Design review of a nanobody against an Aspergillus But2 domain protein

The starting design is a 120-residue nanobody that meets its target with all three CDR loops. The target is the ubiquitin 3 binding protein But2 C-terminal domain-containing protein from Aspergillus, possibly just one domain of it. All structures and outcomes here are model predictions, and experiments might show something different.

Target: MHFHTTTWATALTTLLTLTTALPTTLTTRDDTQCKPGTAFYVCQINNFRGCCSIDPCALESGCPDTTPTPSPSPTPSPTPSCPAGKSEIYLPKMQTYLSGSENPVSEQNINLTKSADKEWSQTMTFSVPSGAKSCTLMWGVPEERNFKAGDNALVRVWQGAKAEGDSIGAADFTNWPGVSGAHEHTVGLAECKEEMVFRARLEKESEVFLEQDGETGWYLQYEC

Starting design: EVQLAESGGGLVEPGGSLRLSCAASGRIRLVNDMGWGRQAPGKQRELVATITRRGRTSYVDSVKGRFTISRDNAKNTVYLQMNSLKPEDTAVYYCNAKVVDEDGIKLDSWGQGTQVTVSS

Backbone model:
Amino acid sequence: MHFHTTTWATALTTLLTLTTALPTTLTTRDDTQCKPGTAFYVCQINNFRGCCSIDPCALESGCPDTTPTPSPSPTPSPTPSCPAGKSEIYLPKMQTYLSGSENPVSEQNINLTKSADKEWSQTMTFSVPSGAKSCTLMWGVPEERNFKAGDNALVRVWQGAKAEGDSIGAADFTNWPGVSGAHEHTVGLAECKEEMVFRARLEKESEVFLEQDGETGWYLQYEC
Amino acid sequence: EVQLAESGGGLVEPGGSLRLSCAASGRIRLVNDMGWGRQAPGKQRELVATITRRGRTSYVDSVKGRFTISRDNAKNTVYLQMNSLKPEDTAVYYCNAKVVDEDGIKLDSWGQGTQVTVSS
Repeated sequence: MHFHTTTWATALTTLLTLTTALPTTLTTRDDTQCKPGTAFYVCQINNFRGCCSIDPCALESGCPDTTPTPSPSPTPSPTPSCPAGKSEIYLPKMQTYLSGSENPVSEQNINLTKSADKEWSQTMTFSVPSGAKSCTLMWGVPEERNFKAGDNALVRVWQGAKAEGDSIGAADFTNWPGVSGAHEHTVGLAECKEEMVFRARLEKESEVFLEQDGETGWYLQYEC
Repeated sequence: EVQLAESGGGLVEPGGSLRLSCAASGRIRLVNDMGWGRQAPGKQRELVATITRRGRTSYVDSVKGRFTISRDNAKNTVYLQMNSLKPEDTAVYYCNAKVVDEDGIKLDSWGQGTQVTVSS
């Protein structure tokens, strides 16, 4: 009669979830130090004071660099610089790695599955402007979405093309398809690079489908 | 660059029908919402109909039941079927699209417009 009498090794598994809270840097305000392509303006007519890519003093609404304005007029070209404040990028380029294949296929959506004999994992790639800081991987949905998840739909995420080493965090999709309304979720902090690649993988047997668009799915927050 | 190309405008008698179409092209990763606005002489542009990528529609009350918006996501094209046209529908009709470009930047784009004239 051979029972595994595991003489205990009390391995204290220290759960190391390091949520690295980046220190909030107090904004060192030198509002006369403008990035290339911008100049400092002080406008009496519209009360603008700050950096702008064009002279804002003749414009009733001030500097156009600060807010995208929904306008029926022709769309101005977006500024390529890294504007001060928080920015968000949606719709990463997605690739799906099918079971037993090192050659990914193109994908648009979050589409993960794991069963006893099948696993699909994905990479996502964001293009990030030079000088970005505080890069945080997020996911979110608006009220209207196409979203399904199985039980145990915990998705682990790594920075890089491979699911190796320490992850940056996880997204738990399990109960969220049924939660009404828009919601946002933090996955984890990542190292800012001009090309940021993440690998996403289900931890257990489950599935996730989320149709991605400009308001839905994986997104990256960053600051300049 | 994103371009919106409208077609299908023209002159029609009251009670007639027109079908507008608009294709989005250029450096596009995805087109989210699409829609149609119109501007009558001396008036502000008003949004007339919208359609989400998943097909949910919205209409201004004055066209509800007479206009039908639809889209073909494979072609990045939106359509407006306008039935039972009235003189007050006379306007320039502008295509609208909320676009994510190839760099992941969100753009709210408008076309050049197509004239619709309803005249007895």

Numbering is sequential along each chain, not by an antibody scheme. In CDR1, R29 and L30 rest on target L91, while N32 hydrogen bonds to target D213 and G214. In CDR2, R54 and R56 form salt bridges with an acidic target patch of E144, E211 and D213. In CDR3, V100 lies against target L91 and K106 bonds to the backbone of target G214. Each variant is built on and compared with the reference, the best design so far, and mutations always name binder residues.

The first variant is R54->N + G104->R. R54 lies against target E144 and pairs with E211 and D213, while G104 in CDR3 grazes target I89 and Y90. Scored against the target, it shows a large predicted loss in affinity. No reliable pose emerges. Asparagine may be too short for the acidic patch, or arginine too bulky for the glycine's place, but the two effects cannot be separated.

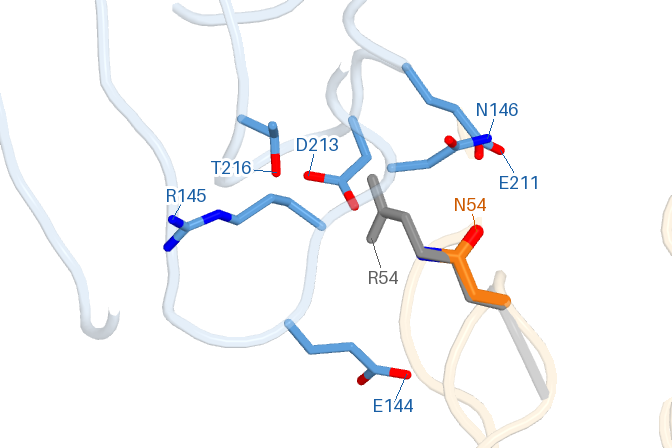
R54->N on the reference pose near target E144, E211 and D213, with the old side chain gray, the new one orange and target residues blue. Throughout, dashed lines are the polar contacts of just the one model drawn; the text counts only contacts that most of the models share.

Next is R29->Y + D108->N. R29 contacts target L91, bonding to its backbone, and sits near the like charge of target K93. D108 in CDR3 has no lasting contact. Put simply, the pair is predicted to make the binder stick far less tightly. The model cannot place it with confidence, so any relief of repulsion may be outweighed by losing the arginine's hydrogen bond, though either mutation could be responsible.

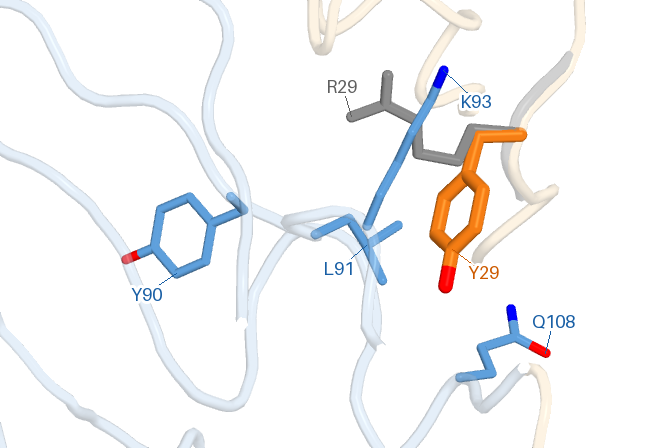
R29->Y on the reference pose, near target Y90, L91 and K93.

L30->Y + R56->E changes a leucine lying against target L91 and D213 and an arginine paired with target E144. Checked in silico, it looks like a major downgrade, with no dependable pose. Glutamate would face a like charge at E144, and tyrosine may crowd the leucine's site.

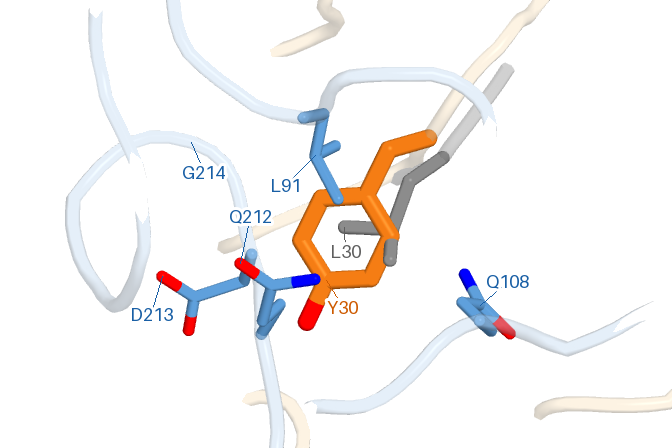
L30->Y on the reference pose, near target L91, D213 and G214.

R56->F changes only the arginine that leans on target E144 and forms a salt bridge with it. For this variant, predicted binding deteriorates sharply, and the binder finds no convincing placement. A likely reason is that phenylalanine offers the carboxylate neither a charge nor a hydrogen bond donor.

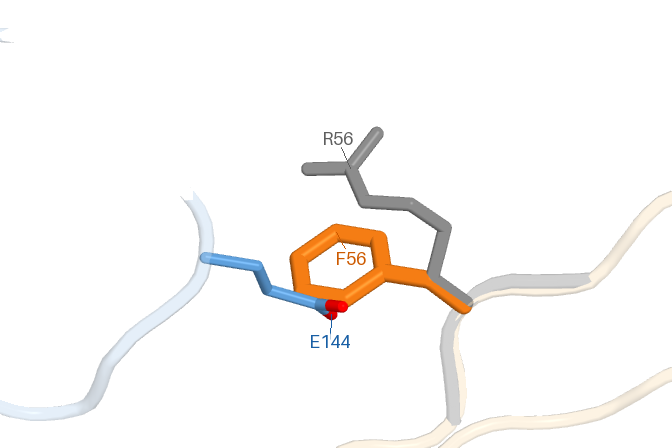
R56->F on the reference pose, beside target E144.

L30->M changes only the leucine against target L91 and D213. Scored against the target, it gives a predicted gain in affinity and becomes the reference. The pose shifts, but methionine keeps the same partners, so its contacts do not explain the gain. Its flexible, unbranched chain may simply fit better.

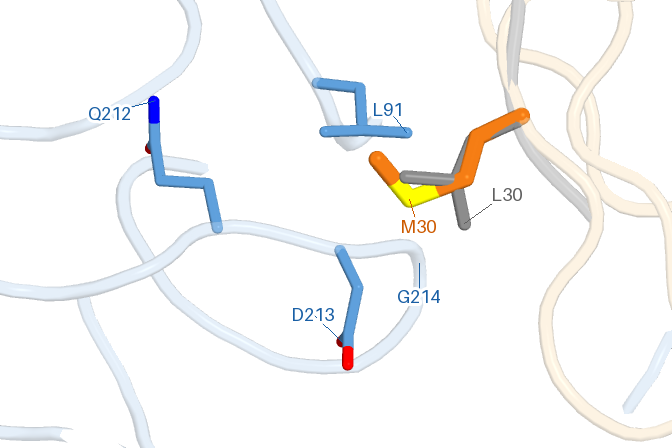
L30->M near target L91 and D213, with the old binder laid onto the new pose.

G104->I adds a side chain where the glycine skims the target's E88 and I89 strand and the adjoining Y90. The binder is predicted to stick far less tightly, and no reliable pose is found. A branched side chain may block the close approach or restrict a loop shape that glycine allows.

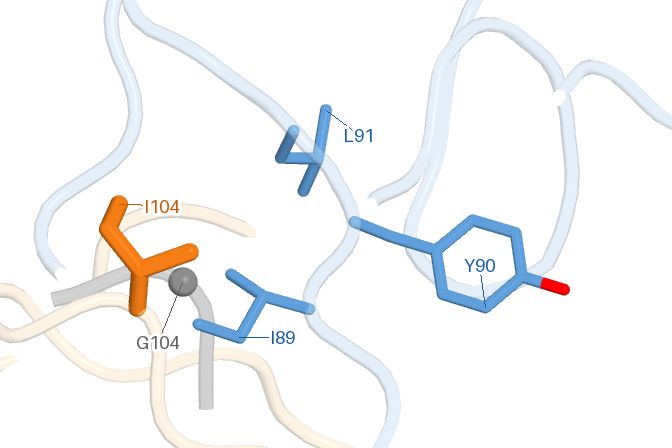
G104->I beside target I89, Y90 and L91.

R53->Y + G104->D changes a CDR2 arginine that only brushes target D213, along with the glycine near target E88, I89 and Y90. In silico, this looks like a severe downgrade, again without a trustworthy pose. Both mutations make the binder less positive near target acids, and position 104 again gains bulk. Any of these effects could contribute.

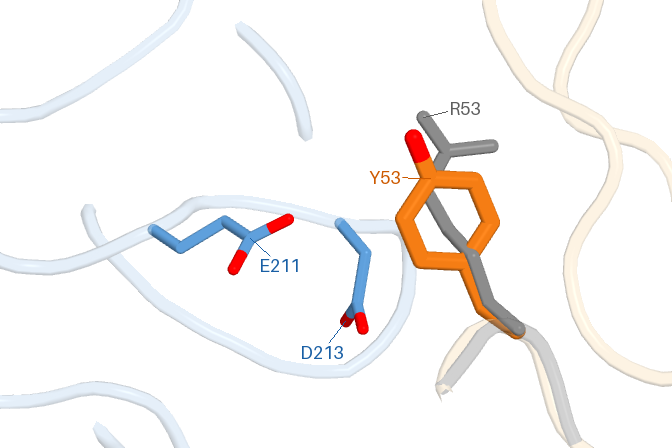
R53->Y on the reference pose, near target E211 and D213.

In V100->A + D108->S, the valine rests on target L91, and the aspartate's backbone now bonds to that of target A9. Binding probably deteriorates, according to the model. A100 only grazes target L91 and G214, and S108 only grazes target W8. As the pose shifts, binder N32 and T52 gain contacts with target G214 and E144, respectively, and binder R29 leaves target K93. However, the R56 salt bridge and the K106 bond to target G214 disappear. Thinner packing and lost polar contacts plausibly share the blame.

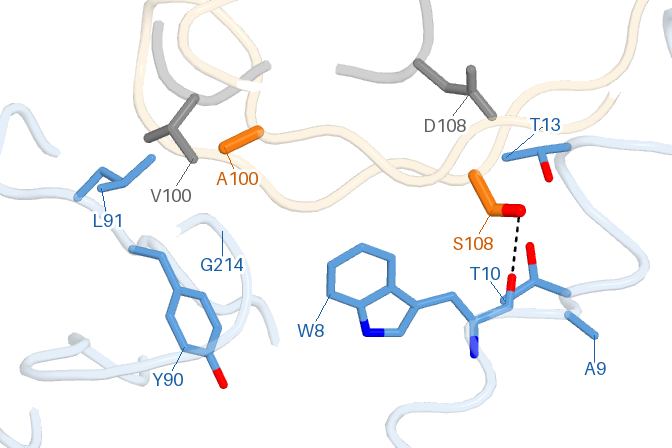
V100->A + D108->S near target W8, A9, Y90 and L91.

L107->F enlarges a CDR3 leucine in faint contact with target W8 and A9. Scored against the target, it shows essentially no change in predicted affinity, and the reference stays. The binder takes a different pose in which F107 has no lasting contact, suggesting that this side chain contributes little.

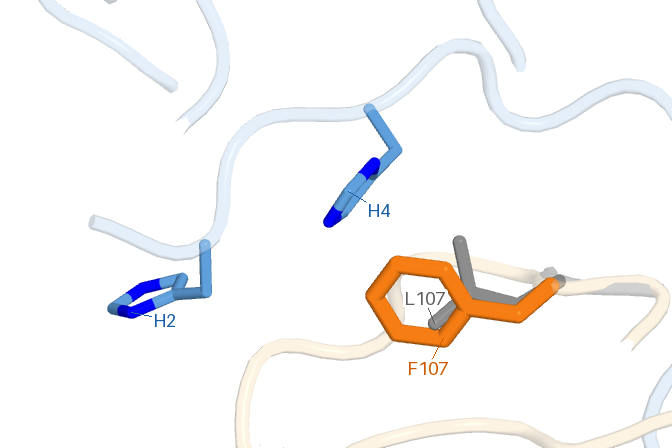
L107->F with target H2 and H4, the old binder laid onto the new pose.

K106->R changes a lysine that lies against target W8 and Y90, bonds to the backbone of G214 and pairs backbone to backbone with A9. Put simply, the binder is predicted to stick more tightly, and this becomes the reference. In a shifted pose, arginine keeps those contacts, adds a salt bridge to target E88, bonds to the T7 backbone and presses against T7 and G214. Binder I105 also meets target I89. The longer, broader guanidinium group probably reaches partners that lysine cannot engage at once.

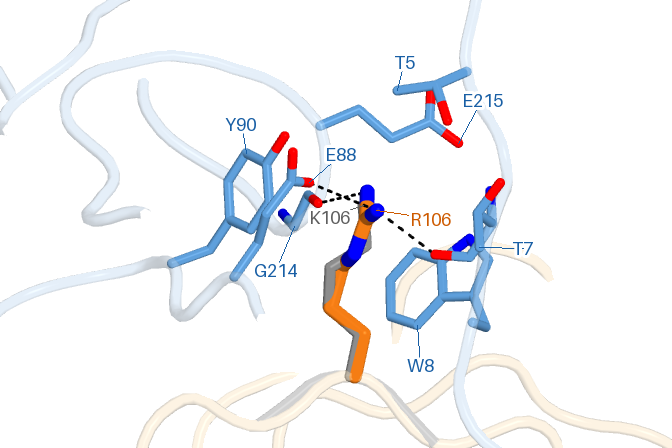
K106->R among target T7, W8, E88, Y90 and G214, with the old binder laid onto the new pose.

R54->Y + R56->T replaces the arginines that now form salt bridges with target E211 and E144, respectively. Checked in silico, it looks like an upgrade, and both mutations are carried forward. Y54 lies across target E144, R145 and E211 and hydrogen bonds to E211, while T56 hydrogen bonds to E144. The pose shifts, adding bonds from binder N32 to target D213 and from binder T52 to target E144. Binder R53 gains a salt bridge with target E211, while I105 loses its contact. Neither mutation can be credited alone, but neutral donors seem able to serve this acidic patch when a nearby arginine supplies the charge.

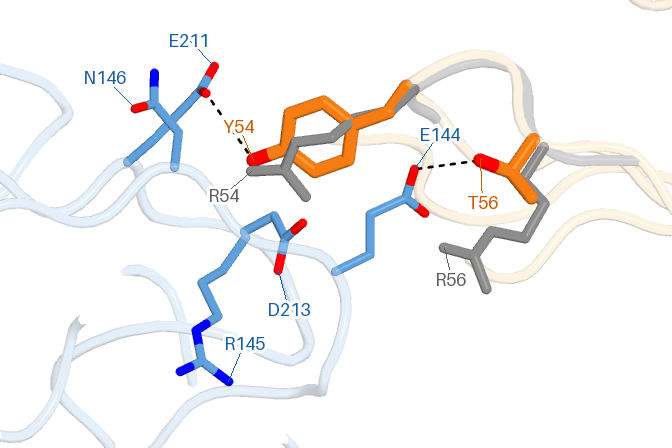
R54->Y + R56->T near target E144, R145 and E211.

G104->H changes the glycine whose backbone now pairs with that of target Y90. For this variant, predicted binding deteriorates. The pose shifts, and H104 bonds to the backbone of target L91 instead, while binder L107 meets target A11. These contacts apparently do not repay the loss of the close backbone pairing.

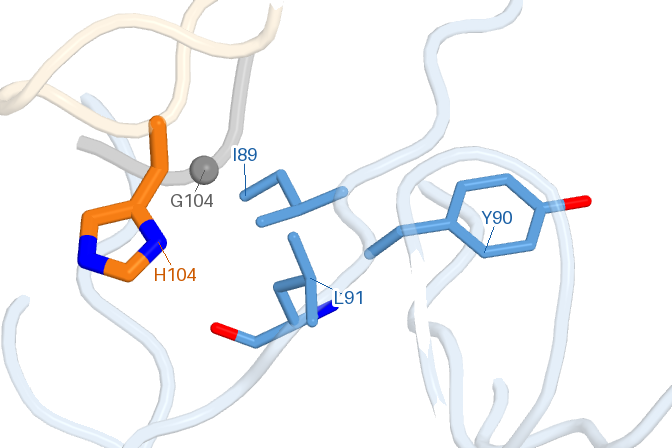
G104->H beside target I89, Y90 and L91.

R29->W + G104->L changes the arginine that contacts and bonds to target L91 and the glycine paired with target Y90. Scored against the target, it shows a large predicted loss in affinity and cannot be placed reliably. Bulk at 104 could be enough, given the earlier single mutations, so the tryptophan's own effect is unknown.

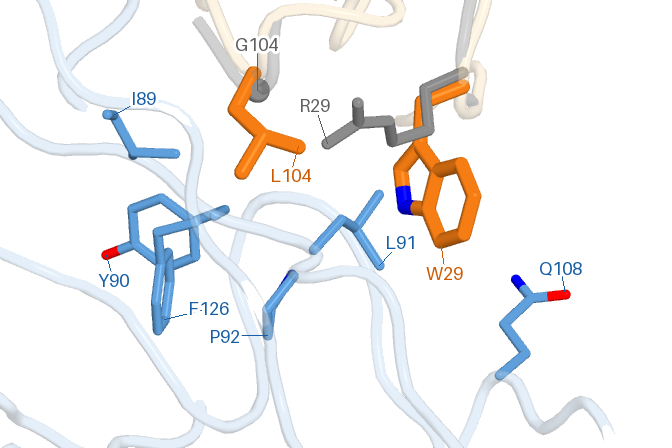
R29->W + G104->L on the reference pose, near target I89, Y90, L91 and P92.

K98->L + V99->A changes two CDR3 residues at target W8, which the lysine rests against and the valine just brushes. The binder is predicted to stick less tightly. In the shifted pose, L98 meets target F3 instead and A99 has no lasting contact. Giving up the packing on W8 is a plausible cause.

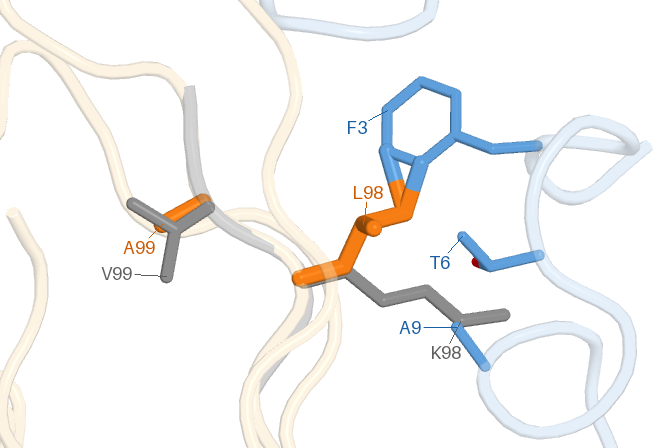
K98->L + V99->A near target F3, T6 and A9, with the old binder laid onto the new pose.

R53->P changes the arginine that now pairs with target E211 and D213 and leans on the latter. In silico, it looks like a major downgrade, with no credible pose. Proline cannot form those salt bridges and may also distort CDR2.

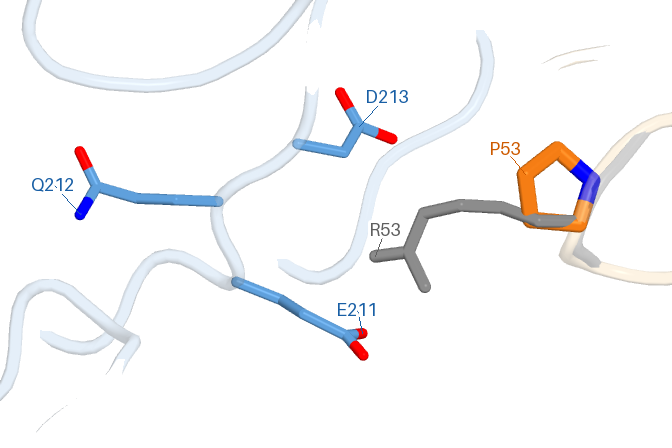
R53->P on the reference pose, near target E211, Q212 and D213.

The best design overall carries L30->M + R54->Y + R56->T + K106->R. Its predicted binding is far better than that of the starting design, and its interface is modelled with confidence.

Final design: EVQLAESGGGLVEPGGSLRLSCAASGRIRMVNDMGWGRQAPGKQRELVATITRYGTTSYVDSVKGRFTISRDNAKNTVYLQMNSLKPEDTAVYYCNAKVVDEDGIRLDSWGQGTQVTVSS

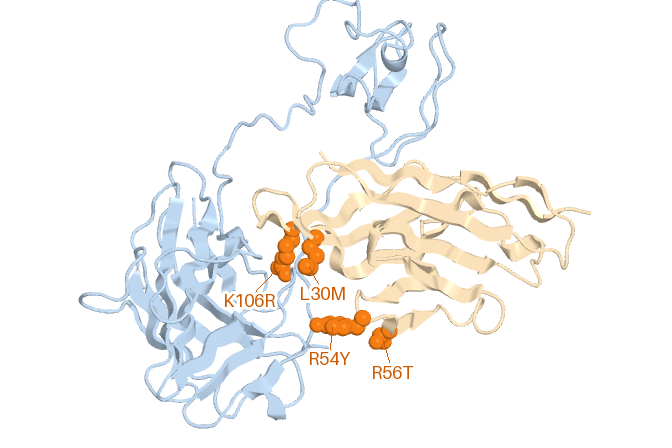
The final complex, with the target pale blue, the binder pale orange and the side chains that differ from the start as orange spheres.

The predictions favor a binder that covers target W8, Y90 and L91 while supplying hydrogen bond donors to the acidic loops. Around target L91, they favor flexible methionine at binder position 30, supported by R29 and V100. Binder K98 and V100 cover target W8, and arginine outperforms lysine at 106, where it links target W8, E88, Y90 and G214. CDR3 also uses its backbone, with G104 pairing with target Y90 and residues 106 and 108 with target A9.

At target E144, E211 and D213, the favored arrangement is arginine at binder position 53 with neutral donors around it, namely N32, T52, Y54 and T56. Binder D33 remains near the like charge of target E215, and no variant tests it. The predictions argue against a side chain at 104, since every variant with one fares worse, and against proline at 53 or phenylalanine at 56. Acid at 56, aromatics at 29 or 30, and trimming the CDR3 side chains over target W8 and L91 also look unfavorable, though that evidence comes only from paired mutations.